Designing a minibinder against the bacterial N-acetyltransferase YvbK

Target, YvbK: MSIQKATLHELESLTELFDLYRVFYEQASDPGRASEFLRERLTNGESVVFMAFDEGNPIGFVQLYPSFSSVSMMRSWVLNDLFVRESARKKGFGEELLNAAISFARETGAKGVSLETGKDNVNAQKLYEKIGFVRESNHFYYFTI

Starting binder: RRYTIPAELLEGLSDPAVVEVATERRARLDPDLRDDILAALARARVTRYPDHIIARGENAVLVIRREGDRYELRFAMR

In silico complex, binder last:
């Protein structure tokens, strides 16, 4: 088991994982667009990605988007994506990816890491709480353009 | 809308030649993994796109693209 920060050298492998991740969220498979999206985020420094490998095989990823806390005047991170494929679902890769994301955030001097998950995603909620995430009580509002 | 996964697609998972088109999982598709895939997708909802088919189970997805006389299969569980 190994975890590494992704660069453009991993773009092909990351694209495959990301496309499958999007399919879980009811999207069509579109590797071309997935690759372009990921390349842009990585090239522009708009995300940080860690990938998990099992015996050299890419099996999961976590993607962080940068954010800030104005009141604290500190860096923050949004853990936007976490995905592990079937070959590794019982080997603790999800926890290892979360730990890598949190360690990275700590190294940047960040205030913390935030995420959101579906109310019905009980397994993810249990994992986040096990790691030490605390559920927030704030209302979350969204406006569609 | 929900669909049963077509029997032809399940037979494709049994065919070594079709399974060998699956990307990084070709060498790992042992009988236990194949059975897990079939079980996870037994009641999958199928969506057809112009260039691929997606079967979605509760915690699993299978993406199928036709490549000439073979299928490329990509599978994941969560």

All structures and binding outcomes here are computed predictions, not measurements.

1. With V19→A, the mutant ranks about level with the starting design, which remains the running best. Position 19 lies in the binder's first helix, and neither valine nor alanine stays in touch with the target. Binder R78 loses contact with target F83, at no evident cost.

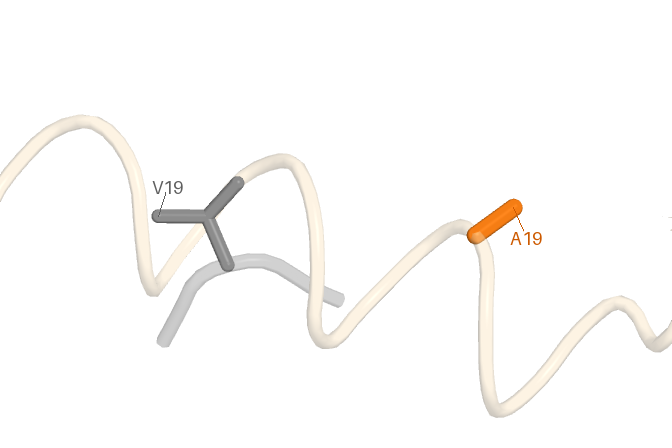
V19→A, with no target residue near enough to draw; close-ups show the old side chain in gray, the new one in orange and target residues in blue. Here and below, any dashes link polar atoms that lie close in one sampled model; a bond that most other predictions lack is treated as absent in the text.

2. E24→A improves the modelled interface greatly and is carried forward. This site, also in the binder's first helix, has no lasting target contact before or after, and binder M77 stops resting against target E86. The contacts do not explain the gain, though alanine favors helices and might steady the fold.

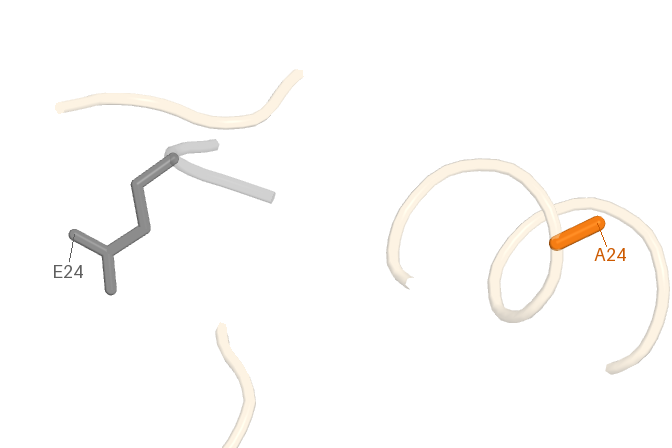
E24→A, with no target residue in range.

3. Y49→R comes out far behind in the prediction and is discarded. On the binder's second strand, the tyrosine lies against target A28; with arginine, the complex cannot be modelled reliably. A flat ring probably covers this small nonpolar residue better than a flexible, charged chain does.

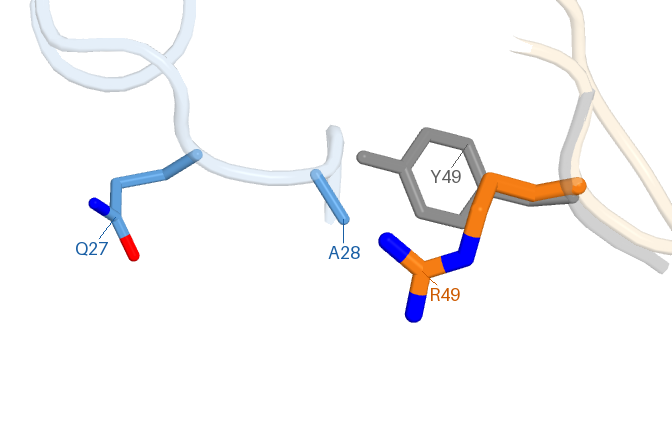
Y49→R overlaid on the earlier pose, beside target Q27 and A28.

4. The V63→Y mutant ranks much worse than the running best. The valine, on the binder's fourth strand, makes a hydrophobic contact with target V23, whereas the mutant finds no dependable binding position. Tyrosine is plausibly too bulky for the space against the target's helix.

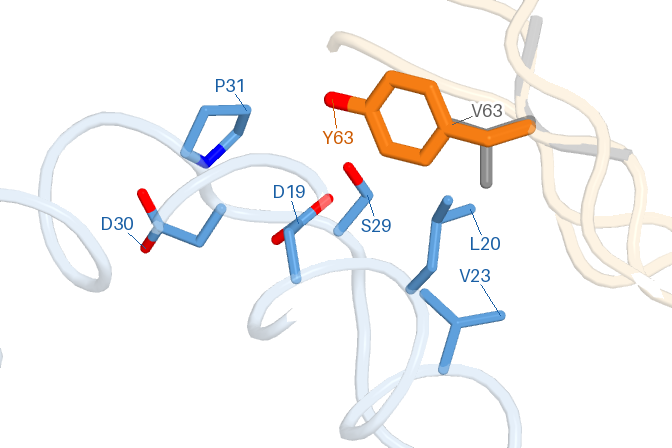
V63→Y overlaid on the earlier pose, among target residues including L20, V23 and P31.

5. R45→V + R56→E falls far behind in the prediction, with an uncertain placement on the target. Both arginines, on the binder's second and third strands, form salt bridges with target E26, and R56 also hydrogen-bonds to the backbone of target V23 and Q27. Replacing them with a nonpolar residue and an acid could leave E26 unpaired and repelled, but the two effects cannot be separated here.

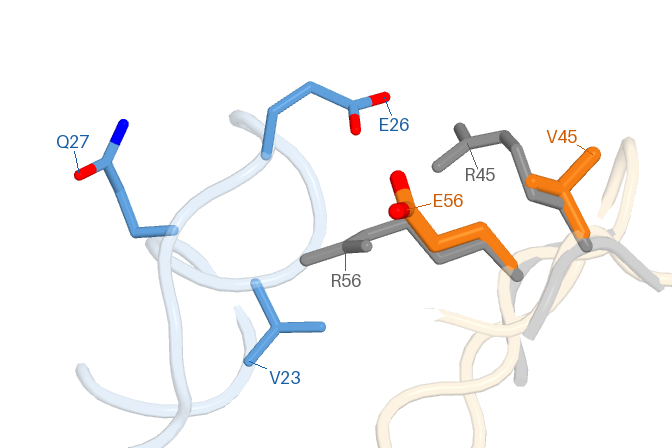
R45→V + R56→E overlaid on the earlier pose, with target V23, E26 and Q27.

6. Under N59→L, the modelled interface deteriorates sharply. Either side chain, in this binder loop, only grazes target F24, and binder R65 loses its contact with target P31. So small a change hardly explains the result; asparagine may support a turn geometry that leucine adopts less readily.

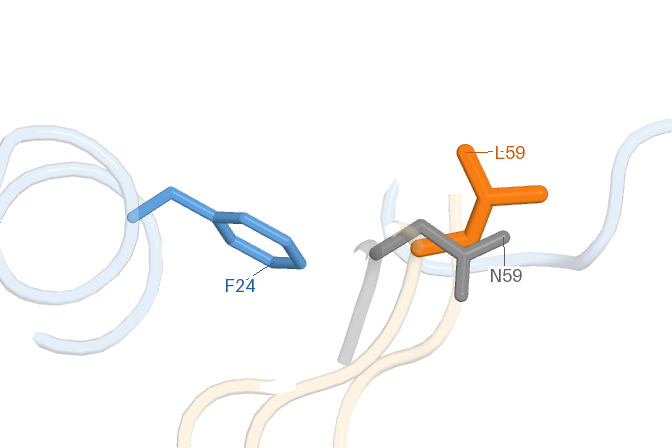
N59→L next to target F24.

7. L9→E comes out ahead in the prediction and joins E24→A in the running best. Neither residue at this binder loop position holds a contact with the target, although binder L33 now touches target R89. Any benefit is presumably indirect, and the contacts leave its cause open.

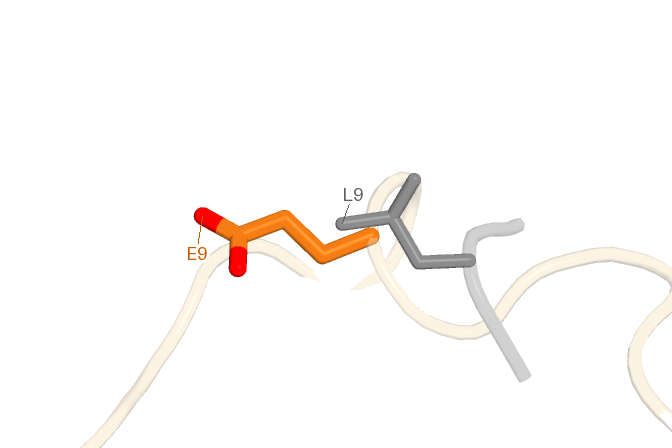
L9→E, with no target residue close enough to show.

8. V61→T ranks far worse, and the model no longer settles on a convincing complex. From the binder's fourth strand, the valine nestles against target V23 and F24. Threonine has nearly the same shape but trades a methyl for a hydroxyl, which suggests that this patch needs a fully nonpolar partner.

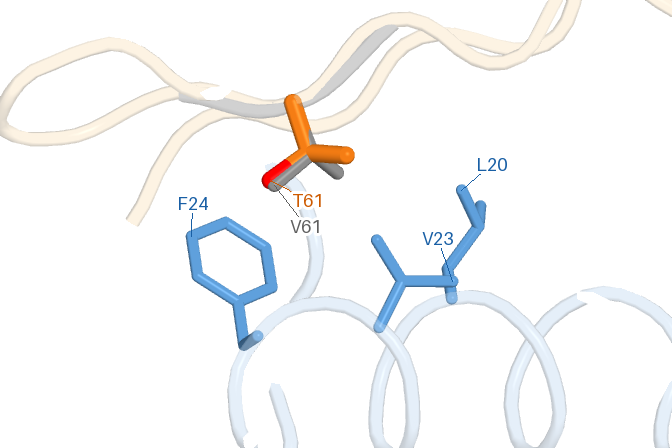
V61→T overlaid on the earlier pose, facing target L20, V23 and F24.

9. For H52→N + R78→I, the modelled interface deteriorates markedly. On the binder's third strand, asparagine keeps histidine's contact and backbone hydrogen bond with target S29. At the binder's C-terminus, isoleucine still meets target F24, loses F83 and adds a backbone hydrogen bond with R85.

Elsewhere, binder Y49 and R74 gain hydrogen bonds to the target backbone, but binder V61 leaves target F24, R65 loses its bond to the target S29 backbone, and L33 leaves target R89. The new bonds apparently do not compensate, and neither mutation can be singled out.

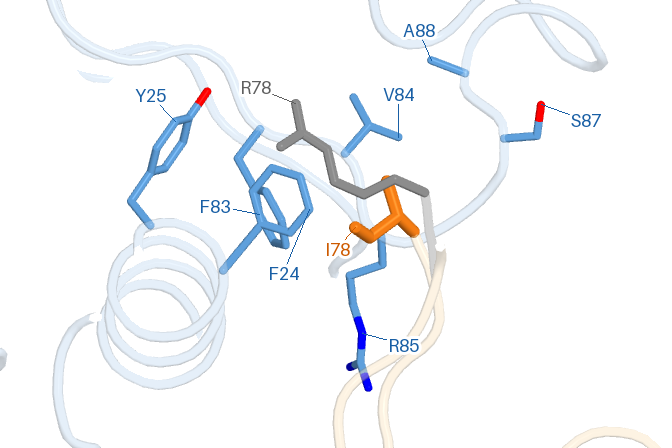
R78→I with nearby target residues, including F24, F83 and R85.

10. R56→G leaves the mutant far behind in the prediction, without a trustworthy binding position. Glycine can supply neither the salt bridge to target E26 nor the side-chain hydrogen bonds to the backbone of target V23 and Q27, and it may also loosen the strand. Together with mutant 5, this points to binder R56 as an anchor.

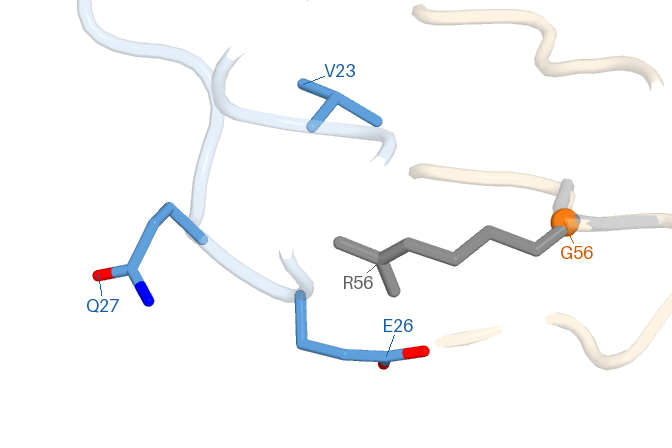
R56→G overlaid on the earlier pose, near target V23, E26 and Q27.

11. R45→S leaves the ranking essentially unchanged and is not kept. The short serine gives up the salt bridge to target E26. Binder R56 loses its own bridge there too, and binder R74 parts from target E16. These charge pairs therefore seem dispensable, and the value of R56 may lie more in its backbone hydrogen bonds and packing.

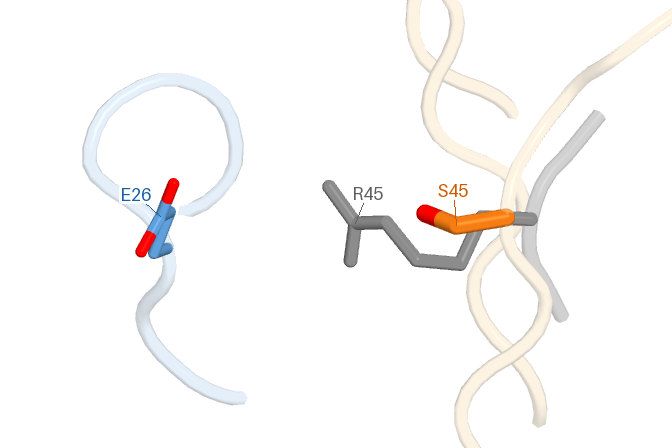
R45→S beside target E26.

12. R45→F ranks much worse. Like serine, phenylalanine fails to engage target E26, and the binder R56 salt bridge goes again. Binder L33 and A76 lose target R89 and R85 respectively, while M77 regains target E86. Since serine is tolerated, a bulky hydrophobic group at this polar site is a likelier cause than the missing charge.

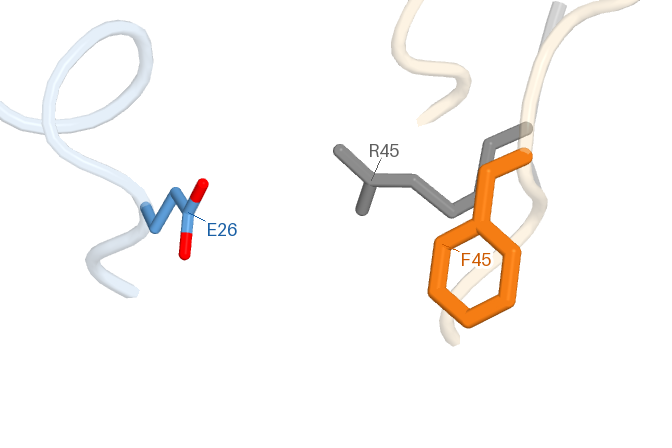
R45→F beside target E26.

13. With F75→Y, the modelled interface holds about steady, and the running best stands. This residue on the binder's fifth strand keeps its backbone hydrogen bond to target R85, as expected of a bond that does not use the side chain. The added hydroxyl finds no target partner, and binder R74 slips away from target E16.

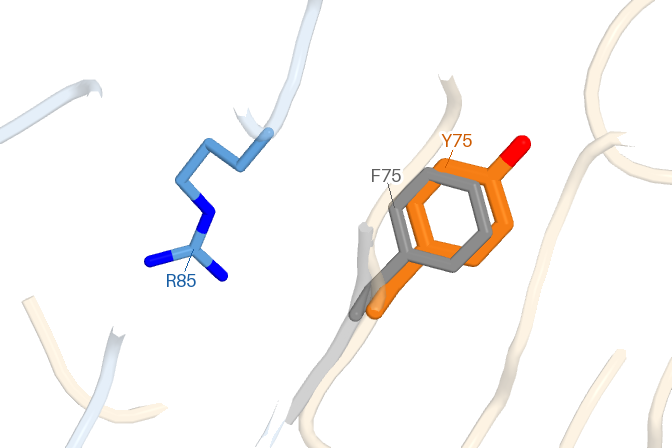
F75→Y near target R85.

14. L33→N comes out roughly even in the prediction and is not adopted. The leucine, in the binder's second helix, leans against target R89, while asparagine makes no lasting contact. That interaction appears to add little, so it is unlikely to explain the gain in mutant 7.

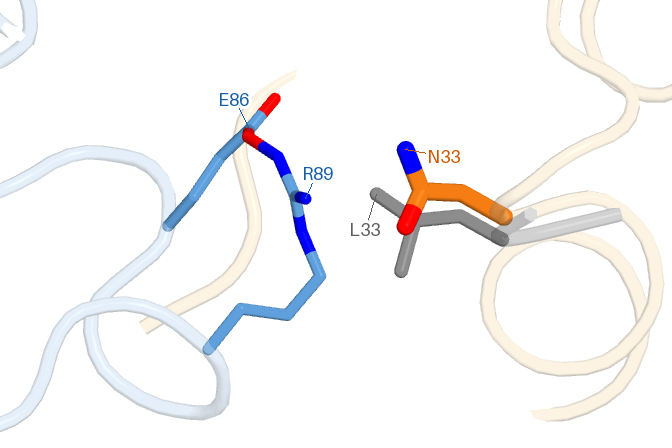
L33→N near target E86 and R89.

15. R65→F + R74→M ranks far worse, with no reliably modelled complex. On the binder's fourth strand, R65 hydrogen-bonds to target S29, including its backbone, and touches P31; on the fifth, R74 lies against target E16. Phenylalanine cannot replace those hydrogen bonds, a plausible cause, although this mutant does not isolate it.

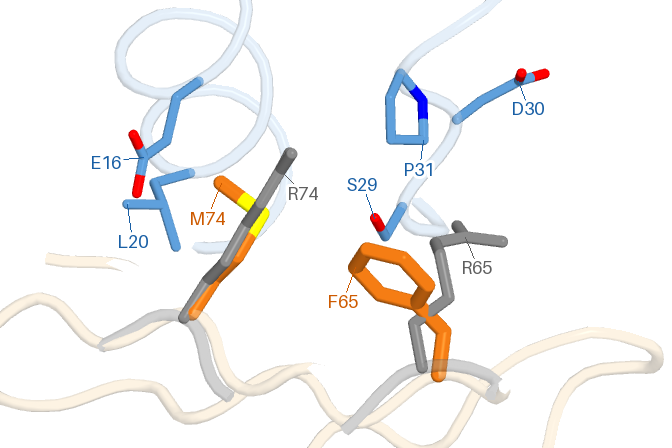
R65→F + R74→M overlaid on the earlier pose, with target E16, L20, S29, D30 and P31.

16. With D36→A + R74→W, the modelled interface improves, and both mutations enter the running best. Position 36, in the binder's second helix, stays clear of the target. At binder position 74, arginine touches only target E16, whereas tryptophan spreads across E16, D19, L20 and P31.

The broad ring may cover this partly nonpolar surface better, but the credit cannot be divided between the mutations. The gain comes even though binder D30 now sits near the like-charged target E86.

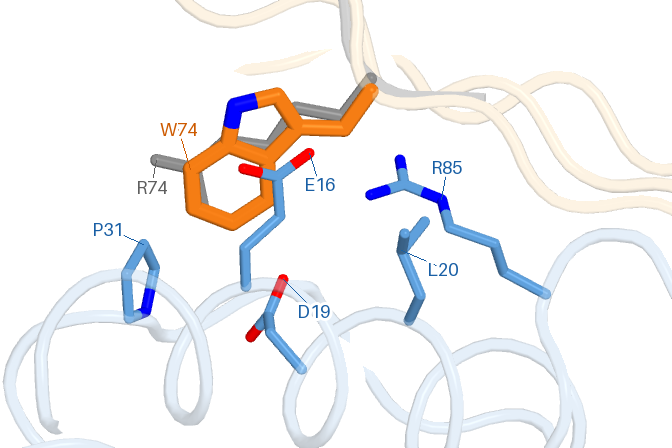
R74→W among target E16, D19, L20, P31 and R85.

17. Y49→Q finishes far behind in the prediction and is dropped. The binder's ring contact with target A28 is removed, and the placement of the binder becomes uncertain. Neutral glutamine fares poorly just as arginine does, which implicates the loss of tyrosine more than the addition of charge.

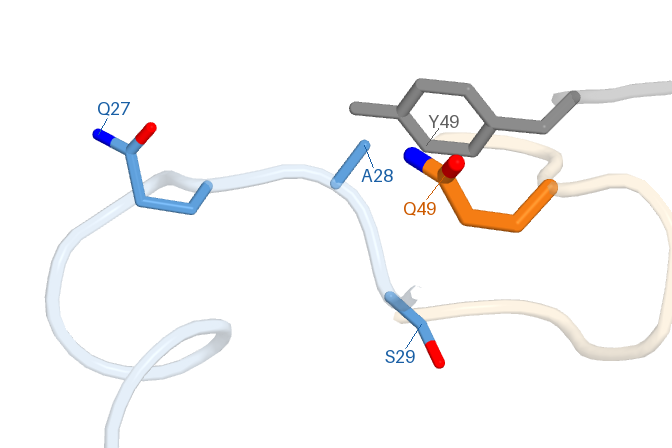
Y49→Q beside target Q27, A28 and S29.

The overall best is mutant 16, carrying L9→E + E24→A + D36→A + R74→W. It ranks far better than the starting design, and its interface is predicted with confidence.

Final binder: RRYTIPAEELEGLSDPAVVEVATARRARLDPDLRDAILAALARARVTRYPDHIIARGENAVLVIRREGDRYELWFAMR

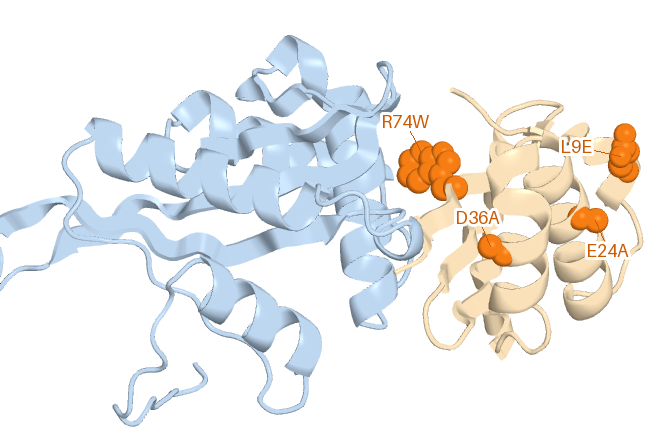
The final complex, with the target in pale blue, the binder in pale orange and side chains that differ from the start as orange spheres.

The predictions favor a binder that lays its strands across the target's helical L20, V23 and F24. Binder I54, V61, V63 and A76 cover this patch with compact nonpolar side chains; a hydroxyl at 61 or a large ring at 63 is strongly disfavored. Tryptophan at binder position 74 extends the coverage toward target D19 and P31, though it is tested only alongside D36→A.

Along the target's E26–S29 loop, the predictions favor tyrosine at binder position 49, against A28, and arginine at 56, bonding to the target backbone. Binder H52 and R65 hydrogen-bond to target S29 and are best retained, although each is changed only in a double mutant. Binder position 45 accepts arginine or serine but not phenylalanine, and the loop at 59 prefers asparagine to leucine.

Binder F75 and M77 meet the target's R85–S87 stretch through backbone hydrogen bonds, and position 75 accepts either phenylalanine or tyrosine. Away from the interface, the predictions favor alanine at binder position 24 and glutamate at 9, for reasons the contacts do not reveal.